Q: The target is a Fur family transcriptional regulator, or one domain of it: MTQVVRRLTKYTNDVLVILKNKHHATNSDIAQVLRDTYSDVSDTTVHRVTQRLHGDGLIGLAPPTKRGCLRYDACVDPHDHFLCDNCDNLRDIIIAEEVKKQIACEMDDCYFDGPLVIMGMCKKCQKRRK

The starting minibinder is: HSFRLNVSGLSPESARLFREAEELLSLGRRPSRSEARRIRRLAARLARRGEFEAALFLAAALREAMSPDQGVRIERRGDWVTVHVYPRRQ

Predicted complex (target, then binder):
Amino acid sequence: MTQVVRRLTKYTNDVLVILKNKHHATNSDIAQVLRDTYSDVSDTTVHRVTQRLHGDGLIGLAPPTKRGCLRYDACVDPHDHFLCDNCDNLRDIIIAEEVKKQIACEMDDCYFDGPLVIMGMCKKCQKRRK
Amino acid sequence: HSFRLNVSGLSPESARLFREAEELLSLGRRPSRSEARRIRRLAARLARRGEFEAALFLAAALREAMSPDQGVRIERRGDWVTVHVYPRRQ
């Protein structure tokens, strides 16, 4: 028996599992999955849980959706993403340090120390344009 | 009030991470900013390993320990680790 449950909402472990499986998710994405188990869970409840988890450092922030909605990241460590600016698909990517050094060289007297977001069009969206 | 965790189910590596955070919480004073950051990182590592209850336990303990009005005392009895929360100021 664990007393941690009394200090946390009953949804917290399930939210962590959902986010771990999805890698990146909005509150709506999480709520949809959570409702498979808890049909009446409110959007406000999900928001409170994800805000608490983020404030506690247990989940991170990913690049937001095109419309500006918060996305949470299962990984709190900084890392790079590809964002499809047509369908909002988001993927973790690995950019080689040599490529990052070349990008930094193009910035002259500026530098970057944050993760990169590469915006473009994913393969699925490219097929739709022919 | 208090809350506790049974740590017998932690893998050896998870137990090591948990013990490091437990030690930082057991210094008899409020964790420093750098100590709090380390505890958060240890909790995040536990969560990435799927040790969600241990991660949530440490996050809750740290939240109470960093409160201006409350302190914590850690008690370990066998495989049970208990956080006792007490008023810090009268």
């Amino acid at each position: 028996m664990t007393q941690v449950v009394r200090r946390l909402t009953k949804y917290t472990n399930d939210v962590l599992v959902i986010l771990k499986n999805k890698h990146h998710a909005t509150n709506s994405d999480i709520a949809q999955v959570l409702r498979d188990t808890y049909s009446d869970v409110s959007d406000t409840t999900v928001h409170r849980v994800t805000q608490r988890l983020h404030g506690d450092g247990l989940i991170g922030l990913a690049p937001p959706t095109k419309r500006g909605c918060l996305r949470y990241d299962a990984c709190v460590d900084p890392h790079d993403h590809f964002l499809c600016d047509n369908c909002d698909n988001l993927r973790d990517i690995i950019i080689a340090e040599e490529v990052k050094k070349q990008i930094a060289c193009e910035m002259d007297d500026c530098y970057f120390d944050g993760p990169l977001v590469i915006m473009g069009m994913c393969k699925k969206c490219q097929k739709r344009r022919k | 009030h208090s809350f506790r965790l049974n740590v017998s189910g932690l893998s050896p590596e998870s137990a090591r991470l948990f013990r490091e955070a437990e030690e930082l919480l057991s210094l008899g004073r409020r964790p420093s900013r750098s100590e709090a950051r380390r505890i958060r990182r240890l909790a995040a590592r536990l969560a990435r390993r799927g040790e969600f209850e241990a991660a949530l336990f440490l996050a809750a303990a740290l939240r109470e320990a960093m409160s201006p009005d409350q302190g914590v005392r850690i008690e370990r009895r066998g495989d049970w680790v208990t956080v006792h929360v007490y008023p810090r100021r009268q």

A: All structures and binding effects here are computed, and only experiments could confirm them.

Q: What does L56I do in the first trial?

A: It is predicted to strengthen binding. In the binder's third helix, L56 lay against the target's L8, T12, L16 and L58. Isoleucine keeps T12 and L16, gives up the other two and reaches N13, which the binder's F52 now also touches. Branching closer to the backbone may suit this stretch of target helix. The variant becomes the best design so far.

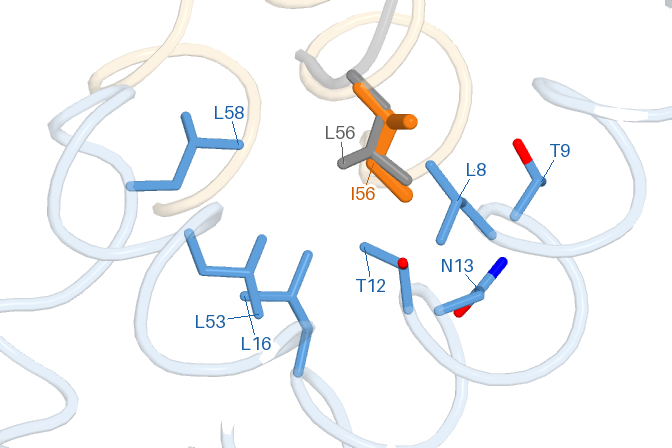
L56I near the target's T12, N13 and L16, with the old side chain gray, the new one orange and target residues blue. In every panel, a dashed line is a polar contact in that particular model; the text goes by what most predictions agree on, which may be fewer bonds.

Q: With I56 in place, how does F52Y fare?

A: It comes out behind in the prediction and is dropped. F52, also in the third helix, rests on the target's N13, L16 and V17. Tyrosine keeps L16 and V17 and hydrogen bonds to K20, but loses N13. The new bond perhaps fails to repay the cost of fitting a polar hydroxyl beside a greasy patch.

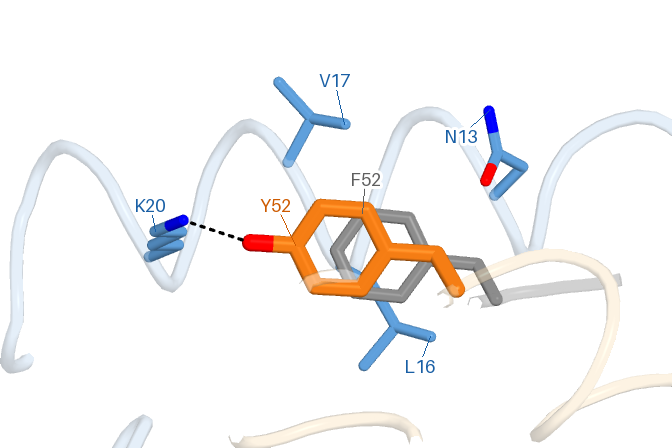
F52Y with the target's N13, L16, V17 and K20.

Q: What about F3I/A44Q/F52W?

A: The trio is predicted to be highly deleterious and is discarded. The binder's F3, in the first strand, had no lasting contact, while A44, in the second helix, grazed the target's G57, L58 and V76. Tryptophan might crowd the surface F52 occupied, but the variant cannot be placed reliably on the target, so the cause is open.

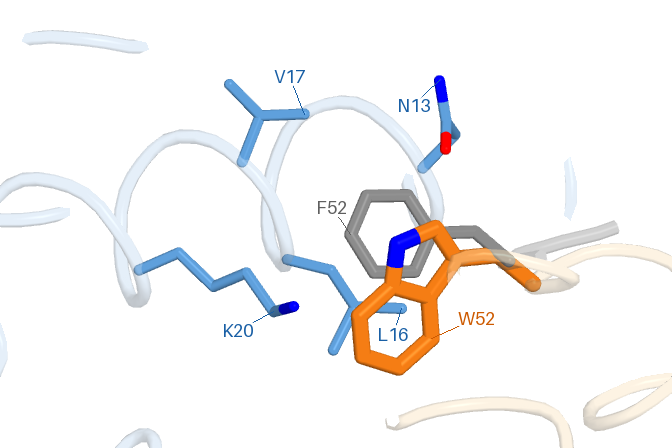
F52W with the target's N13, L16, V17 and K20.

Q: And S2N/A55Q/R63E?

A: This is expected to be a much weaker binder, and it is not kept. No dependable binding arrangement emerges. Beforehand, the binder's S2 had no regular partner, A55 brushed the target's L58, and R63 in the third helix formed a salt bridge with the target's D56. Reversing that charge is a plausible cause, though this trial cannot separate the three mutations.

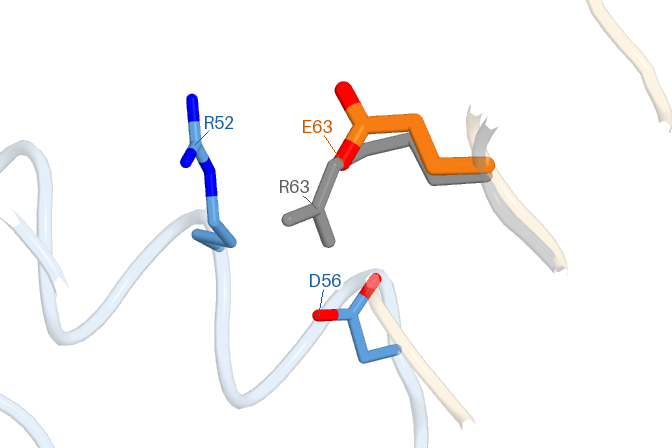
R63E near the target's R52 and D56, with the variant laid onto the earlier design's pose.

Q: What happens with S2T?

A: It is predicted to be neutral, so S2 stays. Threonine adds a methyl group in the binder's first strand and only skims the target's M1, apparently too little to matter.

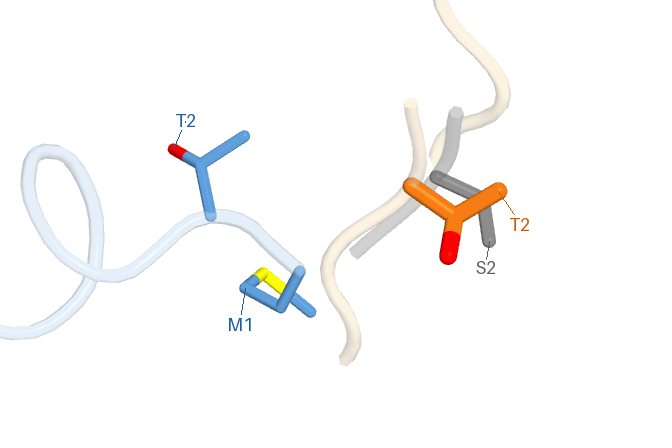
S2T with the target's M1 and T2.

Q: How does A47H/F52M/I56P do?

A: It comes out far behind in the prediction and is set aside, with its position on the target uncertain. The binder's A47, in the second helix, lightly touched the target's L58, while F52 and I56 together covered T12, N13, L16 and V17. Methionine removes a flat ring, and proline tends to break helices. Either could contribute, as could the bulkier histidine.

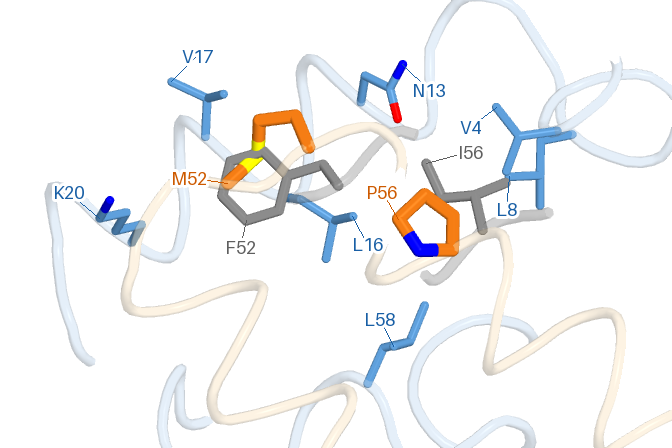
F52M and I56P near the target's N13, L16, V17 and K20.

Q: What is the result of G50Q/F52Y/I56T?

A: It is predicted to weaken binding and is not carried forward. In a binder loop, Q50 leans on the target's K20, which glycine hardly reached. Y52 keeps the phenylalanine's contacts this time, but T56 holds only the target's T12, losing N13 and L16. The smaller, more polar threonine may cover this surface poorly, although F52Y was already unfavorable alone.

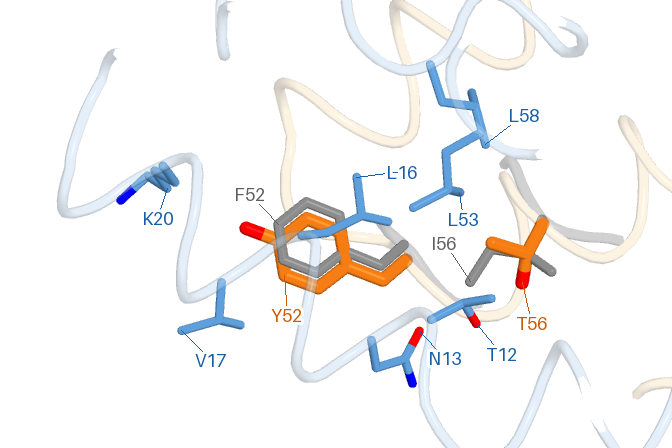
I56T and F52Y near the target's T12, N13, L16 and V17.

Q: Does L5F change anything?

A: It comes out level in the prediction, and L5 remains. Neither side chain engages the target consistently from the binder's first strand. Elsewhere the binder's R40 comes to touch the target's D56, with no evident benefit.

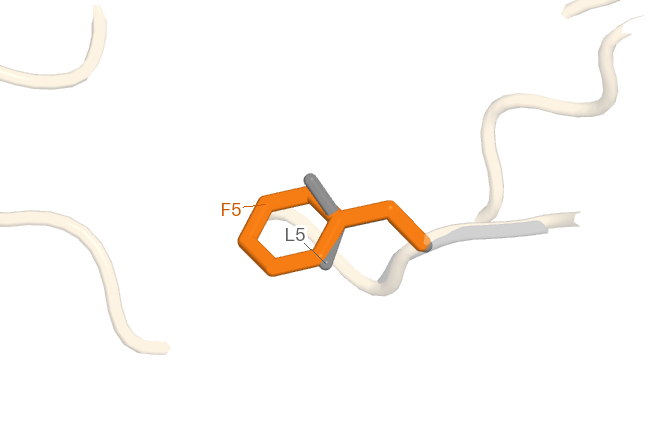
L5F, with no target residue close enough to be drawn.

Q: And R4D?

A: It is predicted to be harmless, but brings no gain and is left out. The binder's R4, in the same strand, only brushed the target's M1, and aspartate has no stable contact. Charge probably matters little with no partner at hand.

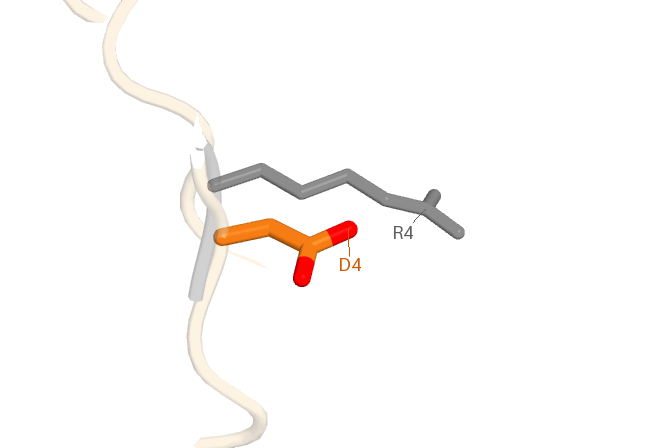
R4D, with no target residue near enough to show.

Q: How does R48K/A60N/Y86R compare?

A: It comes out ahead in the prediction and becomes the best design so far. In the binder's second helix, K48 preserves arginine's salt bridge to the target's D77 and shows a backbone hydrogen bond with K20. In the third helix, N60 hydrogen bonds to the target's R52, where alanine had no lasting contact. Position 86, in the third strand, stays out of the interface. The binder also shifts, and its F52 loses the target's N13. Asparagine's oxygen is a natural partner for arginine, but no mutation can be credited individually.

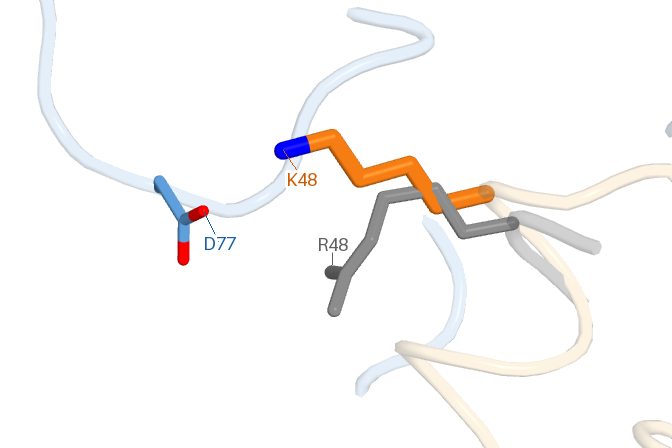
R48K with the target's D77.

Q: Building on that, what does H1W/A44S/A55I do?

A: It is predicted to be very harmful and is rejected. The binder's H1 had no persistent contact, while A44 and A55 both sat just within reach of the target's L58. Isoleucine may be too bulky at 55, but without a trustworthy model of the complex that is a guess.

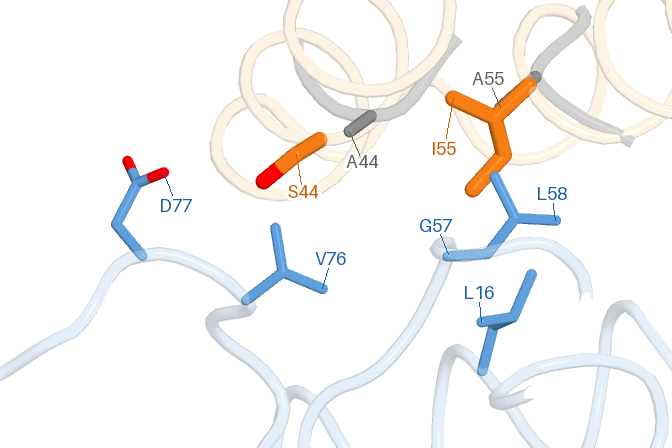
A44S and A55I near the target's G57, L58 and V76.

Q: What about A47V?

A: It is predicted to be beneficial and is kept in the best design so far. The binder's A47 only grazed the target's K20 and L58, whereas valine settles against L58. Its two extra methyl groups probably fill a gap beside that hydrophobic side chain.

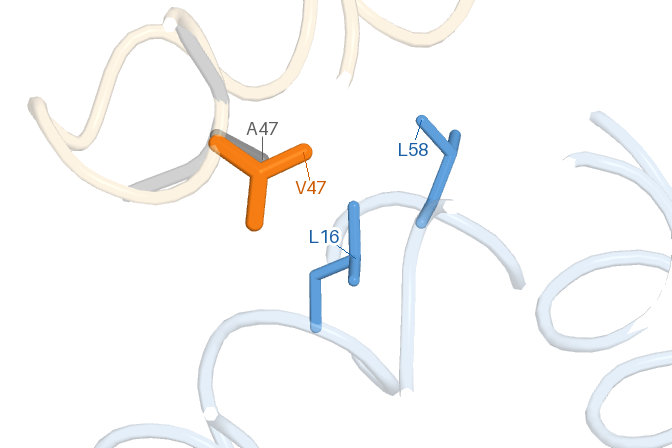
A47V with the target's L16 and L58.

Q: How does A44L/E53D/I56M turn out?

A: It is expected to be a far weaker binder and is dropped. There are new contacts: the binder's L44 meets the target's L58 and V76, and D53 hydrogen bonds to N13, which glutamate only skimmed. But M56, while keeping T12, trades the target's N13 and L16 for L53 and L58. The binder's F52 loses K20, and the salt bridge to the target's D77 passes from K48 to R41. The gains seem not to compensate for disturbing the established contacts.

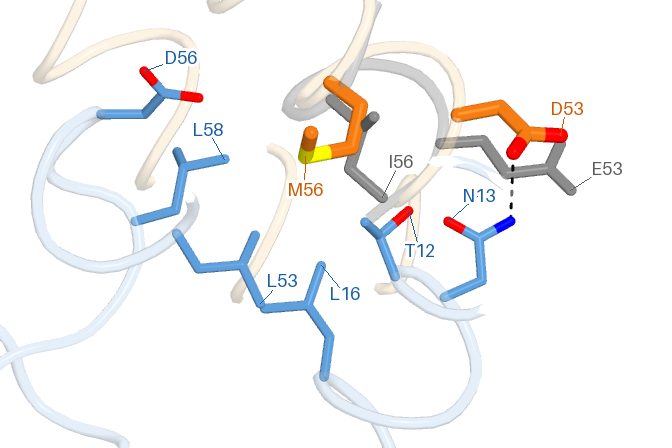
I56M and E53D near the target's T12, N13, L16, L53 and L58.

Q: What does R63Q do?

A: The mutation is predicted to be deleterious, so R63 stays. This binder arginine lies against the target's R52, despite their like charges, and forms a salt bridge with the target's D56. Glutamine removes the repulsion and hydrogen bonds to R52, but forfeits the bridge, which is apparently worth more.

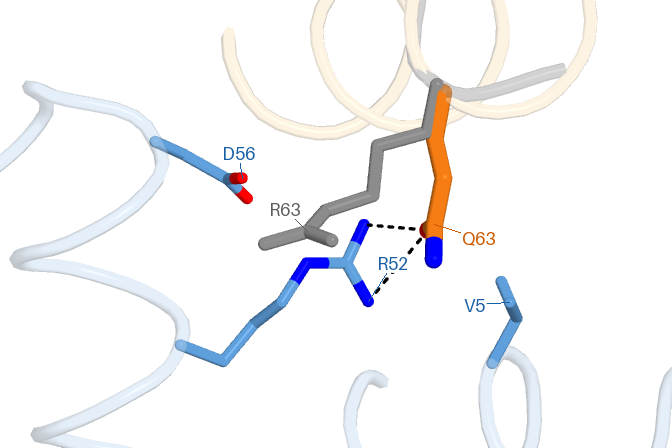
R63Q with the target's R52 and D56.

Q: And R63E alone?

A: It is predicted to weaken binding greatly and is not adopted. Glutamate forms a salt bridge with the target's R52 but puts a negative charge near the target's D56. The binder shifts, and its I56 picks up the target's L8. Positive, neutral and negative side chains thus fare progressively worse, suggesting that the target's D56 sets the preference. This mutation may also suffice to explain the S2N/A55Q/R63E result.

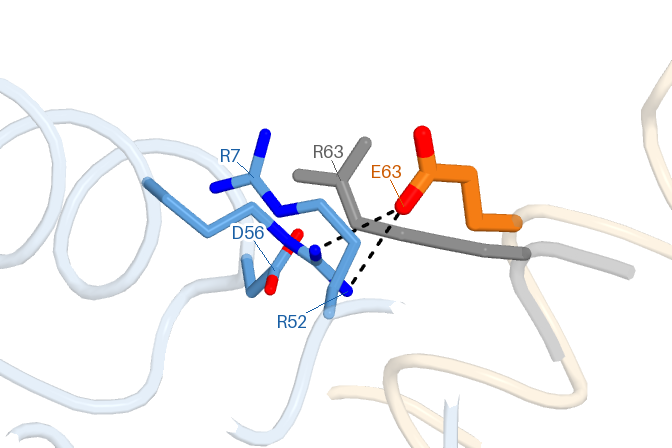
R63E with the target's R7, R52 and D56.

Q: What happens with F52W/N60S/R63H?

A: It falls far behind in the prediction and is discarded. The mutations replace the binder's ring on the target's L16, V17 and K20, its hydrogen-bond partner for R52, and its salt-bridge partner for D56. The variant has no reliable placement, so the cost cannot be divided among them.

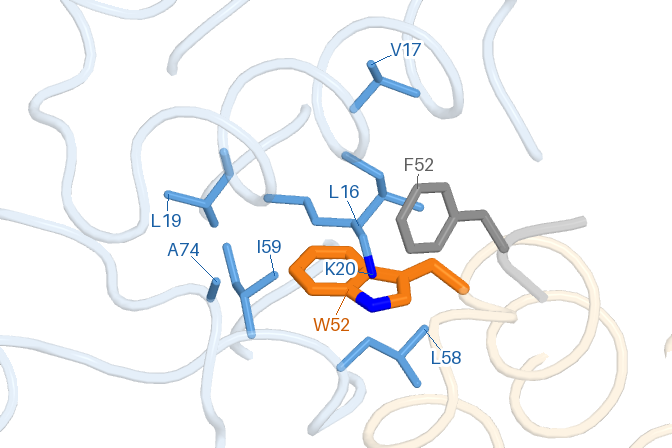
F52W near the target's L16, V17 and K20.

Q: How does R41H fare?

A: It is predicted to be neutral, and R41 is retained. Neither residue makes sustained contact from this spot in the binder's second helix, which probably explains the tolerance.

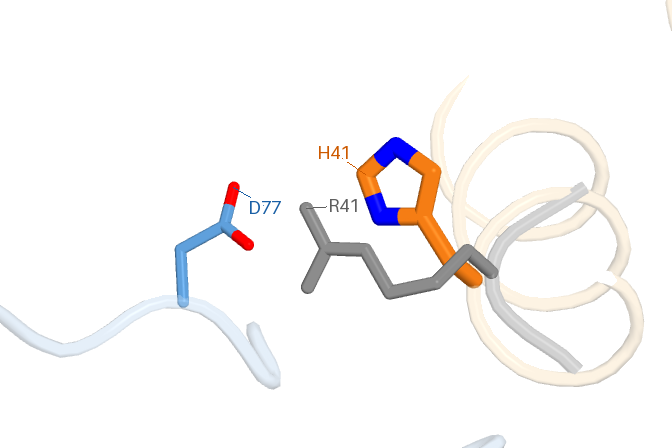
R41H with the target's D77.

Q: What about K48A/I56V/A59N?

A: The set is predicted to be strongly harmful and is not kept. The binder's A48 cannot form the salt bridge to the target's D77, and the shorter V56 touches T12 but loses N13 and L16. In the third helix, N59 keeps alanine's contact with the target's D56, adds a hydrogen bond to it and reaches L58. The losses probably outweigh these additions, though none is tested alone.

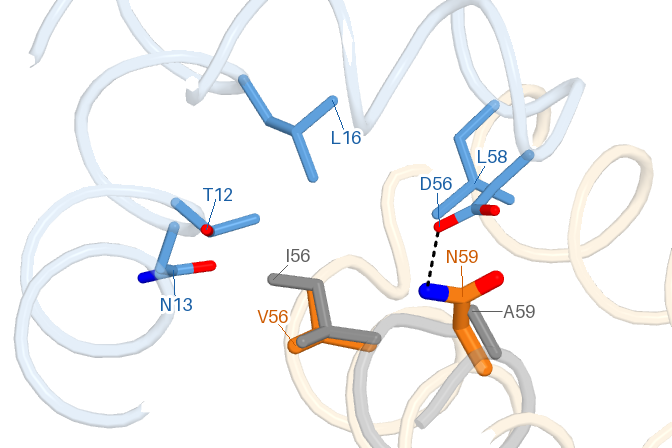
I56V and A59N near the target's T12, N13, L16, D56 and L58.

Q: Which design is best overall?

A: The one carrying A47V/R48K/L56I/A60N/Y86R. It is expected to be a much stronger binder than the start, and its interface is modelled with confidence. Its sequence is: HSFRLNVSGLSPESARLFREAEELLSLGRRPSRSEARRIRRLAARLVKRGEFEAAIFLANALREAMSPDQGVRIERRGDWVTVHVRPRRQ

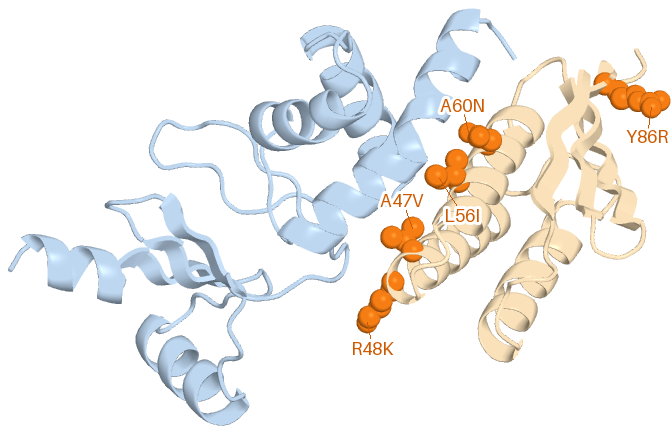
The whole final complex, with the target pale blue, the binder pale orange and side chains that differ from the start as orange spheres.

Q: What does this target want from a binder?

A: The predictions favor a closely fitting hydrophobic center on the binder's second and third helices. That means isoleucine at 56 against the target's T12, N13 and L16, phenylalanine at 52 against L16, V17 and K20, and valine at 47 against L58.

Around it they favor arginine at binder position 63 for the target's D56, with A59 resting on the same residue. The best design also has a positive side chain at 48 for the target's D77 and asparagine at 60 for its R52, though neither is tested in isolation. The binder's H1 and F3 touch the target's M1, while single substitutions at 2, 4, 5 and 41 make little predicted difference.

The predictions argue against tyrosine at binder position 52 and against glutamine or, especially, glutamate at 63. Tryptophan at 52, substitutions at 44 or 55, and replacements for I56 appear only in unfavorable combinations, so they warrant caution. A new hydrogen bond or salt bridge is not enough in these predictions when it displaces a contact that suits the target better.